Researcher: The surface in question is a face of beta strands and neighbouring loops on a Pseudomonas phage tail protein, mixing charged, polar and aromatic side chains. The binder is a 66-residue miniprotein.

Target: MSVTNSLSTNAQKAQFIGTIGEHPFETTTAQVEQTDNSIAFTTTHRDDGDGSEELYIRFSKAITPDEVRQLTGSRTDQVWVQLKRSENPRAYPYVEGSLTLNKISDHPFAVIGSVYAVTQDPELKLDVKFEVTV

Starting binder: QRLEALERYENVSPEEARRIAAYFGYDIEPSPDAPGRYDLYFVGPDGPYYTREFPSLAAALRFIRQ

Folding the sequences together gives this model.
């Protein structure tokens, strides 16, 4: 059997730019995890003195570019987005909003997309554009 | 990061995975609506808190051991 069930690596180039709530979210690094049917990014923005915010974005490789995918907080959707803040052990799924991929390619690996979404309890709005290459 | 470390958990049973996770303060459960995926919970004094999903038990255990 293969020694790995998934491929995890650091992005060669990553850019995530936007906001969470009223605060900037901007990162230039990401972990990229691939399986046969999915891609996931993990990226973390560190604030001065206040901790960090980790954004996790997973989507199916079967997603059609430029089609808007709804986020509902259900694992049965083709997409899943969550936020984890360093002061709270709980991760918060984005349960309303959308994810769009404008580019998804394999050779070379490149993904361009955006997320516009909201968590619940607390309600934190995410508005982020991203580009990742490996 | 060694090949041997990566291979350590490829054939782990769910029961053994849960025992290992518990030793490190975590609980692992199959995702309720995402077949084949697993959810990791941090076990704190007020109860477990969902923290992350993984595509396999092996991936979850590698994360815990880091």
């Amino acid at each position: 059997m293969s020694v790995t069930n998934s491929l995890s690596t650091n992005a060669q180039k990553a850019q995530f730019i936007g906001t969470i709530g009223e605060h900037p979210f901007e990162t230039t690094t990401a972990q990229v995890e691939q399986t046969d049917n999915s891609i996931a990014f993990t990226t973390t923005h560190r604030d001065d003195g206040d901790g960090s915010e980790e954004l996790y974005i997973r989507f199916s490789k079967a997603i059609t570019p430029d089609e808007v995918r709804q986020l509902t907080g259900s694992r049965t959707d083709q997409v899943w987005v969550q936020l984890k803040r360093s002061e709270n052990p709980r991760a918060y799924p984005y349960v309303e909003g959308s994810l769009t991929l404008n580019k998804i390619s394999d050779h070379p690996f490149a993904v361009i997309g955006s997320v516009y979404a909201v968590t619940q309890d607390p309600e934190l709005k995410l508005d982020v554009k991203f580009e990742v290459t490996v | 990061q060694r090949l041997e470390a990566l291979e350590r958990y490829e054939n782990v049973s769910p029961e053994e995975a849960r025992r290992i996770a518990a030793y490190f303060g975590y609980d692992i459960e199959p995702s309720p609506d995402a077949p084949g995926r697993y959810d990791l919970y941090f076990v704190g004094p007020d109860g477990p808190y969902y923290t992350r999903e993984f595509p396999s038990l092996a991936a979850a255990l590698r994360f815990i051991r880091q």

Modeller: Every structure and every change in binding here comes from computation, not from measurement. Each mutant is compared with the reference, the best design so far.

Researcher: What about Y49D in the binder's third strand, with R62K in its third helix?

Modeller: The starting binder has no reliable placement, so neither old residue has known partners. The pair is expected to reduce affinity. The mutant is also unplaced, leaving no contacts to explain why.

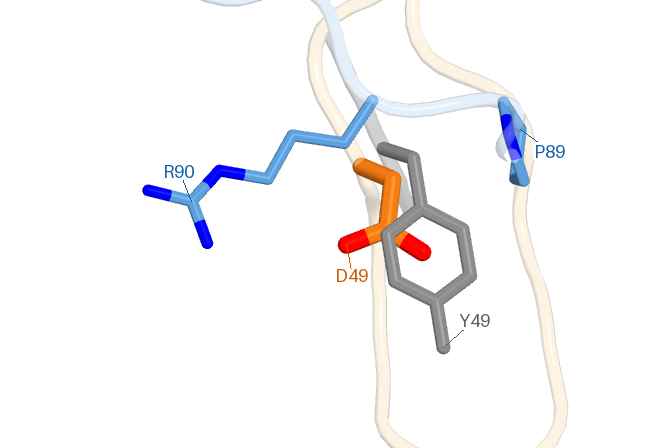
Y49D near target Pro89 and Arg90, with the old side chain gray, the new one orange and target residues blue. In every panel, a dashed line is a polar contact in that particular model; the discussion ignores those that don't recur across predictions.

Researcher: And two loop swaps, E10K and D33E?

Modeller: Again, the old contacts are unknown. Affinity is expected to stay about the same, and the binding position remains uncertain.

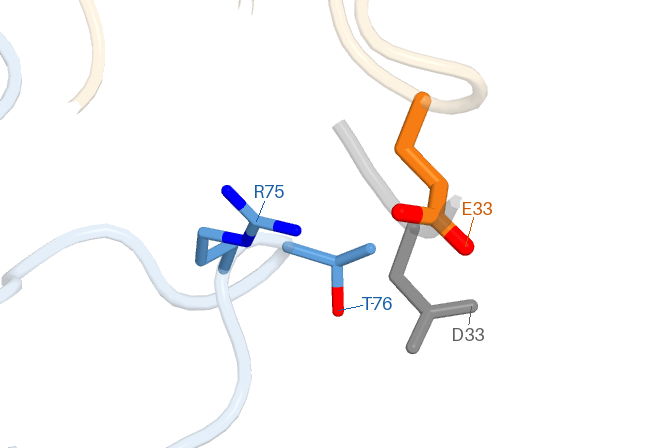
D33E near target Arg75 and Thr76.

Researcher: E53K in the third strand, with P55E in the following loop?

Modeller: Neither old residue has an assignable partner. These swaps are expected to reduce affinity, with no dependable complex to suggest a cause.

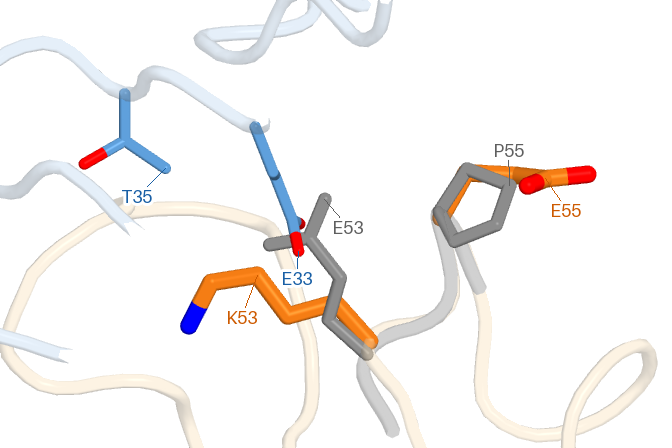
E53K and P55E near target Glu33 and Thr35, with the old binder laid onto the new pose.

Researcher: Suppose D33E comes with its loop neighbour, A34L.

Modeller: From the same unplaced start, this is expected to enhance affinity greatly, and it becomes the reference. A well-defined complex appears, with both new side chains against target Arg75 and binder Glu33 forming a salt bridge to it. Since D33E made little difference alongside E10K, the leucine probably matters, perhaps by covering the arginine's hydrocarbon stem, though the two may cooperate.

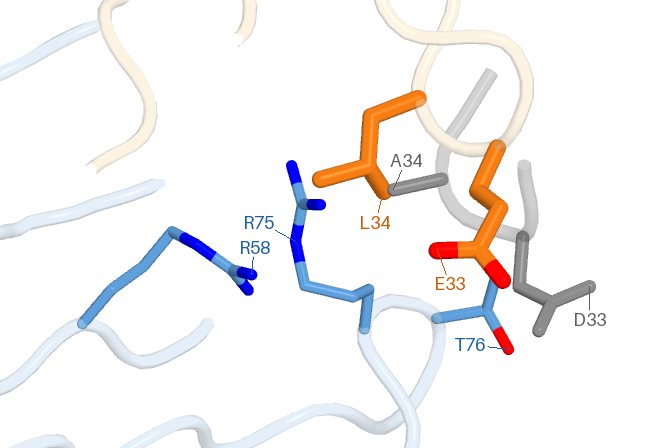
D33E and A34L with target Arg58, Arg75 and Thr76.

Researcher: How do D39S, R52F and F63Y fare?

Modeller: Binder Asp39, in the second strand, pairs with target Arg75. Binder Arg52, in the third, forms a salt bridge with target Glu54, hydrogen-bonds to Thr42 and lies against Tyr56. Binder Phe63, in the third helix, grazes target Glu54. The mutant is expected to reduce affinity sharply. Its placement becomes uncertain, plausibly because the charge pairs are gone.

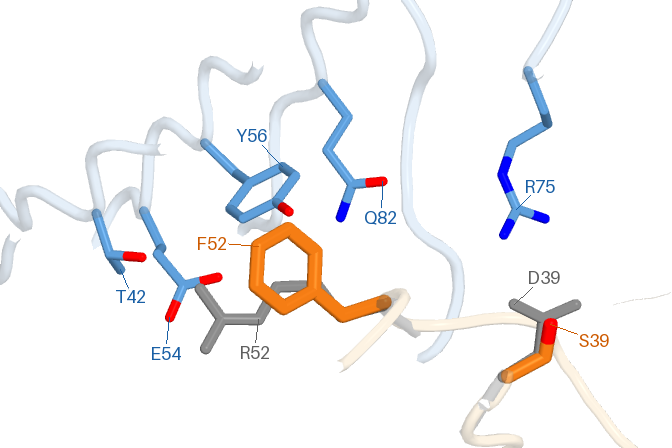
R52F and D39S laid onto the reference pose, with target Thr42, Glu54, Tyr56, Arg75 and Gln82.

Researcher: Y50R and E53M, both in the third strand?

Modeller: Binder Tyr50 rests on target Arg75 and Ala91, bonding backbone to backbone with the latter. Binder Glu53 hydrogen-bonds to target Tyr56 and forms salt bridges with Arg58 and Arg75. Together the swaps are expected to reduce affinity greatly. No clear complex remains; adding positive charge and removing negative charge beside target arginines probably suits them poorly.

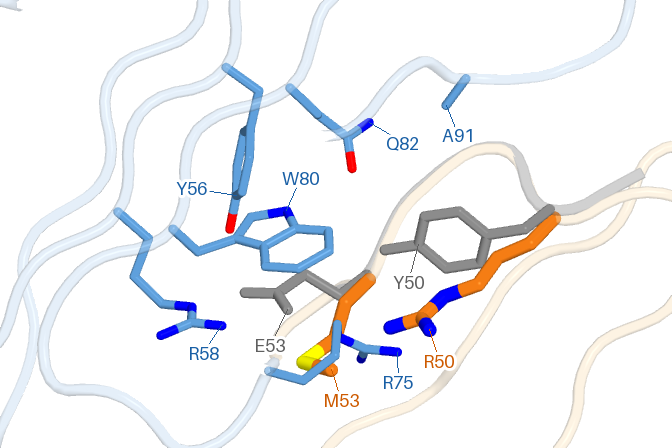
Y50R and E53M laid onto the reference pose, with target Tyr56, Arg58, Arg75, Trp80, Gln82 and Ala91.

Researcher: What does R37Y do alone?

Modeller: Binder Arg37 sits in a loop close to target Arg58, another positive charge. The swap is expected to enhance affinity and is carried forward. The tyrosine hydrogen-bonds to target Ser38, and binder Ser31 gains a hydrogen bond to target Arg75. Relief of repulsion and the added bonds may both contribute.

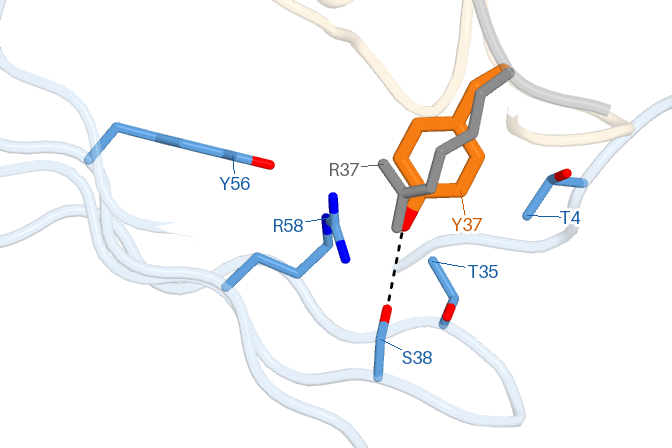
R37Y with target Thr4, Thr35, Ser38, Tyr56 and Arg58.

Researcher: Take L34S, T51V and R52Q together.

Modeller: Binder Leu34 covers target Arg75, and binder Arg52 engages target Thr42, Glu54 and Tyr56. Binder Thr51, in the third strand, hydrogen-bonds through its backbone to target Gln82 and also bonds to the backbone of Pro89. The set is expected to reduce affinity steeply. The binder loses its defined position, and no single swap can be blamed.

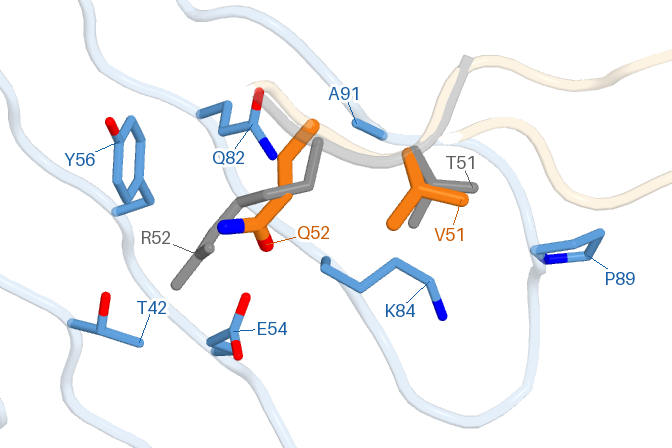
R52Q and T51V laid onto the reference pose, with target Thr42, Glu54, Tyr56, Gln82, Lys84, Pro89 and Ala91.

Researcher: And F63W by itself?

Modeller: Binder Phe63 only brushes target Glu54. The larger ring is expected to leave affinity about unchanged, so the reference stays. Tryptophan hydrogen-bonds to target Glu54 and meets Lys84 and Ala91, but the binder shifts. Its Tyr26 and Pro35 gain contacts while its Ser31 and Leu34 leave target Arg75, so gains and losses seem to cancel.

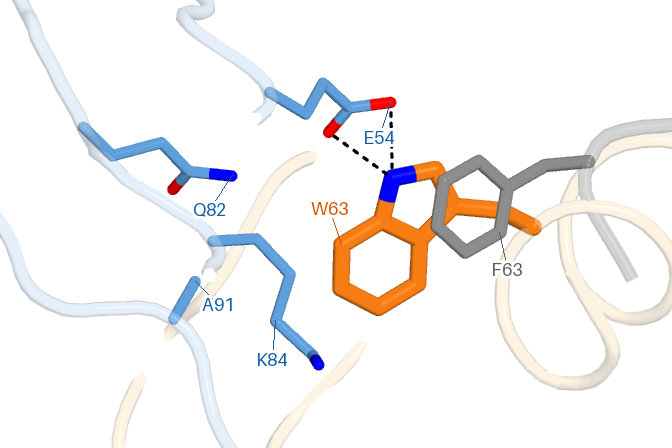
F63W with target Glu54, Gln82, Lys84 and Ala91.

Researcher: What of P14L, D39E and R52G?

Modeller: Binder Pro14, in the second helix, has no lasting target partner; binder Asp39 pairs with target Arg75, and binder Arg52 with target Glu54. These swaps are expected to reduce affinity markedly, and the placement is lost. Glutamate keeps the charge at position 39, so suspicion falls on glycine, which removes all the arginine's side-chain contacts and may loosen the strand.

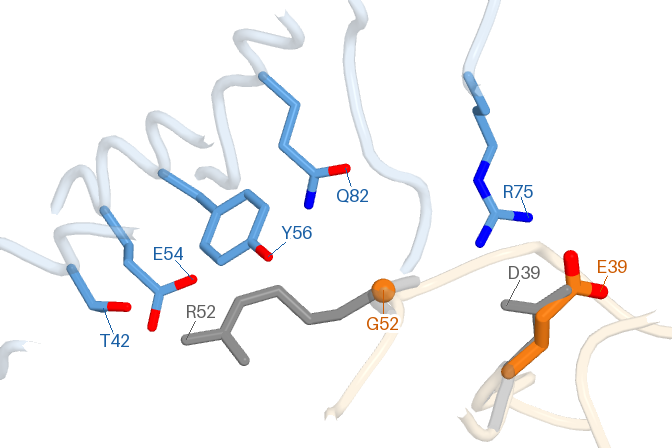
R52G and D39E laid onto the reference pose, with target Thr42, Glu54, Tyr56, Arg75 and Gln82.

Researcher: P14F, L34Y and A59M?

Modeller: Binder Pro14 stays clear of the target, binder Leu34 lies on target Arg75, and binder Ala59, in the third helix, skims target Glu33. The combination is expected to reduce affinity greatly. The phenylalanine finds no partner, the methionine reaches target Ser6 and Glu33, and the tyrosine meets target Arg58 and Asp77 instead of Arg75. Binder Ser31 also lets go of that arginine, whose lost cover may outweigh the several new contacts.

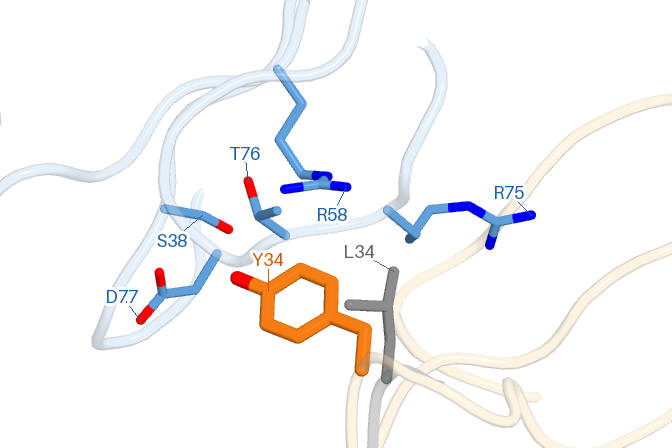
L34Y with target Ser38, Arg58, Arg75, Thr76 and Asp77.

Researcher: How about G44L, T51V and F63W?

Modeller: Binder Gly44, in a loop, has no regular partner; binder Thr51 bonds to target Gln82 and Pro89, and binder Phe63 grazes target Glu54. This mutant is expected to enhance affinity and becomes the reference. The leucine rests on target Pro89. The valine keeps the backbone bond to target Gln82 and trades the Pro89 bond for contact with Lys84. The tryptophan hydrogen-bonds to target Glu54, while binder Tyr50 loses some packing against target Ala91. Added nonpolar contact may explain the gain, but beyond F63W being neutral alone, the credit cannot be divided.

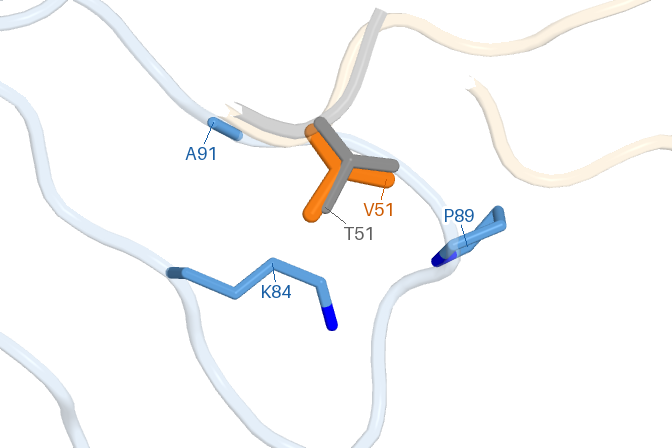
T51V with target Lys84, Pro89 and Ala91.

Researcher: What happens with P55Q?

Modeller: Binder Pro55 sits in a loop against target Ser6 and Glu33. The swap is expected to reduce affinity. Glutamine hydrogen-bonds to target Ser6 and touches Thr35, but binder Gly36 loses its backbone bond to target Thr4. Proline's rigid ring may hold the binder in a better fit.

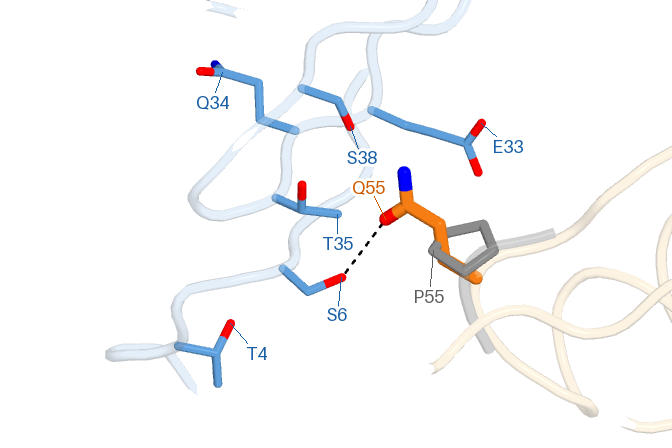
P55Q with target Thr4, Ser6, Glu33, Gln34, Thr35 and Ser38.

Researcher: And L34Q alone?

Modeller: Binder Leu34 still leans on target Arg75. This one swap is expected to reduce affinity drastically. No reliable placement survives. Glutamine is similar in size but polar, which suggests that leucine's nonpolar surface is important here.

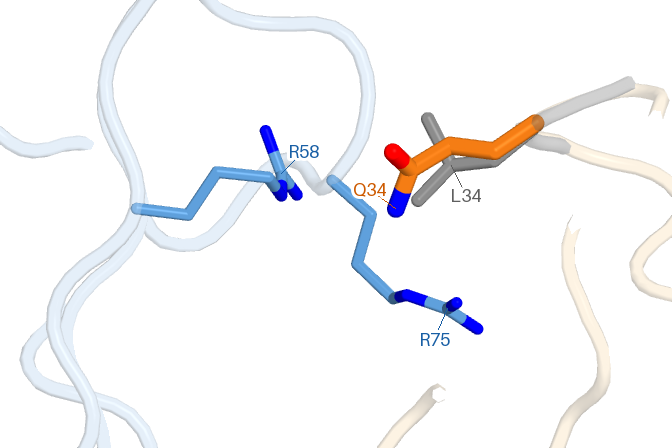
L34Q laid onto the reference pose, with target Arg58 and Arg75.

Researcher: Consider L34W, V51N and R52D.

Modeller: Binder Leu34 contacts target Arg75, and binder Val51 contacts target Gln82 and Lys84. Binder Arg52 now pairs with both Glu33 and Glu54 of the target. The swaps are expected to reduce affinity severely, leaving the binder unplaced. Aspartate would face like charges, though the other swaps may hurt too.

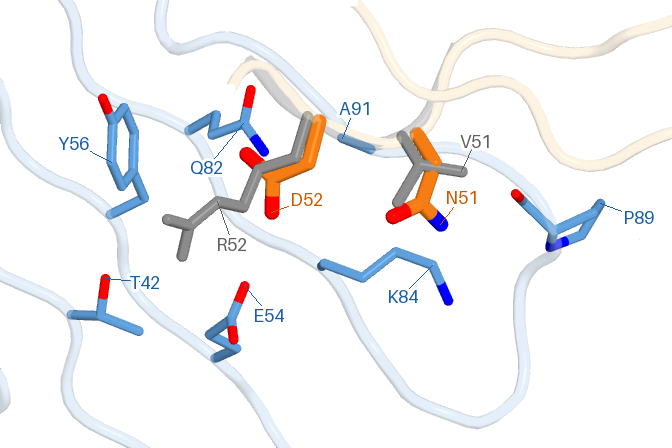
V51N and R52D laid onto the reference pose, with target Thr42, Glu54, Tyr56, Gln82, Lys84, Pro89 and Ala91.

Researcher: R52Y with P55E?

Modeller: Binder Arg52 bridges those target glutamates, and binder Pro55 touches target Ser6 and Glu33. Here the pair is expected to reduce affinity greatly. The complex is again ill defined, perhaps because a positive charge leaves this acidic patch as a negative one arrives.

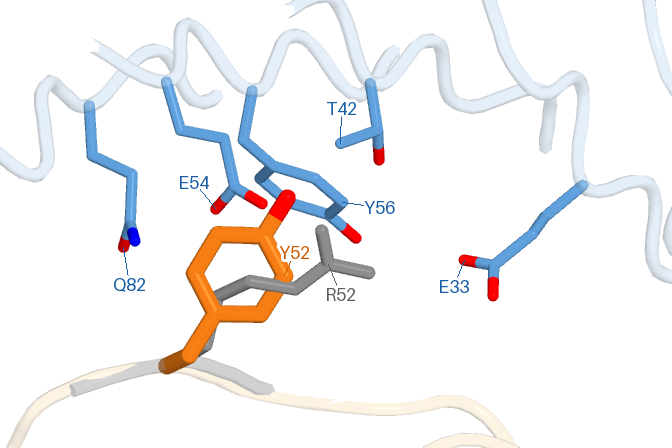
R52Y laid onto the reference pose, with target Glu33, Thr42, Glu54, Tyr56 and Gln82.

Researcher: What does R52T do by itself?

Modeller: Besides its salt bridges, binder Arg52 contacts target Thr42 and Tyr56. Replacing it is expected to reduce affinity sharply. The binder stays docked, but threonine only hydrogen-bonds to target Gln82, and bonds from binder Ser31 and Gly36 disappear despite some new packing elsewhere. Arginine's reach and charge both seem needed, consistent with every other replacement there.

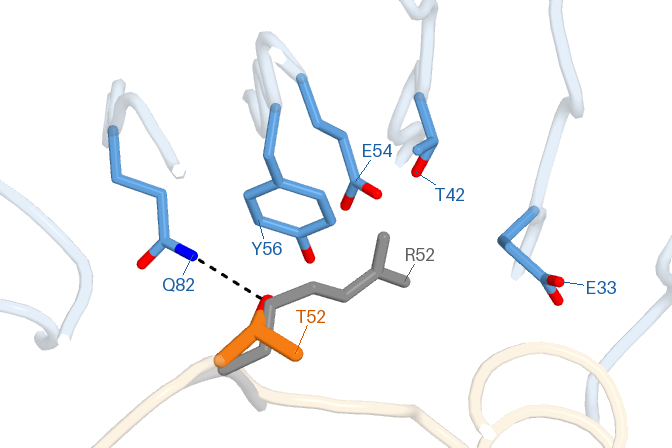
R52T with target Glu33, Thr42, Glu54, Tyr56 and Gln82.

Researcher: R2E with V51F?

Modeller: Binder Arg2, in the first helix, has no stable target contact; binder Val51 meets target Gln82 and Lys84. The mutant is expected to reduce affinity greatly. The glutamate grazes target Asn10, and the phenylalanine touches target Lys84 and Ala91. Binder Tyr50 gains a bond to target Arg75, but backbone bonds to target Gln82 and Ala91 vanish, as does binder Tyr49's contact with target Pro89. The bulky ring may pry the strand away, though R2E could contribute.

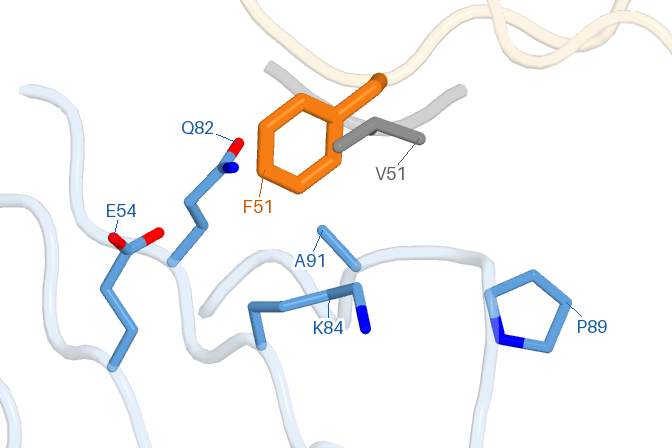
V51F with target Glu54, Gln82, Lys84, Pro89 and Ala91.

Researcher: And L34K, Y37R and Y49L?

Modeller: Binder Leu34 covers target Arg75, binder Tyr37 bonds to target Ser38, and binder Tyr49 lies against target Pro89 and Arg90. These are expected to reduce affinity steeply, and the placement becomes uncertain. Positive charges near target Arg58 and Arg75 are a likely cause; the effect of Y49L cannot be separated.

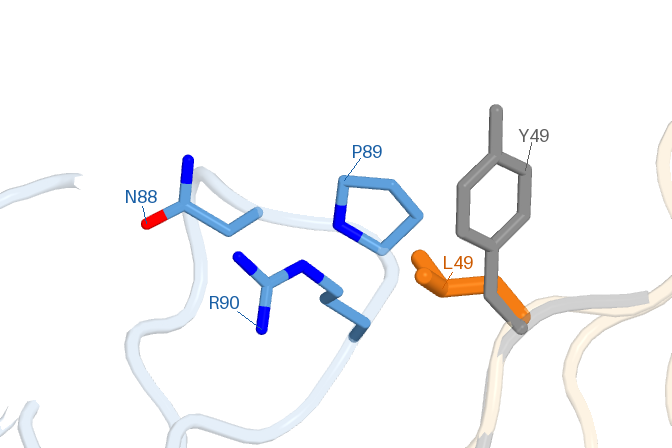
Y49L laid onto the reference pose, with target Asn88, Pro89 and Arg90.

Researcher: Which design comes out best overall?

Modeller: The one carrying D33E, A34L, R37Y, G44L, T51V and F63W. It has a well-defined modelled interface, and the swaps are expected to enhance affinity greatly over the start.

Final binder: QRLEALERYENVSPEEARRIAAYFGYDIEPSPELPGYYDLYFVLPDGPYYVREFPSLAAALRWIRQ

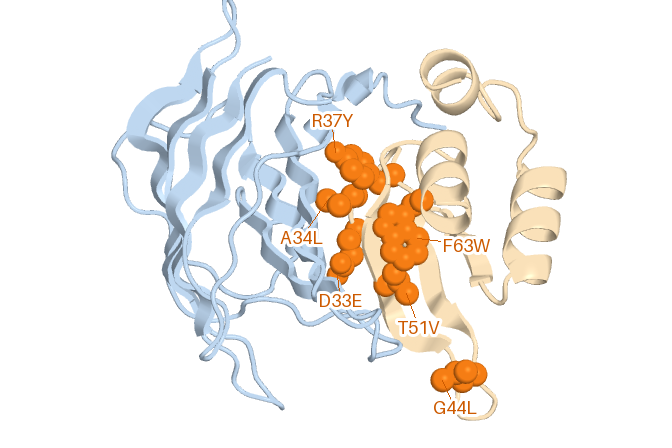
The whole final complex, with the target pale blue, the binder pale orange and side chains that differ from the start as orange spheres.

Researcher: So what does this target want from a binder?

Modeller: The predictions favor charges matched to two patches. Target Arg75 and Arg58 suit acids at binder positions 33, 39 and 53, with Leu34 and Tyr50 against Arg75 and a neutral tyrosine at binder position 37. Target Glu33 and Glu54 suit the long, positive binder Arg52. Single swaps support binder Leu34, Tyr37, Arg52 and Pro55 most directly.

With less direct evidence, they favor a compact valine at binder position 51, preserving the strand's backbone bonds, binder Phe42, Leu44 and Tyr49 around target Pro89, and binder Trp63 beside target Glu54. They disfavor positive charge near the target's arginines, polar or larger aromatic residues at binder position 34, bulk at 51, and giving up binder Arg52 or Pro55.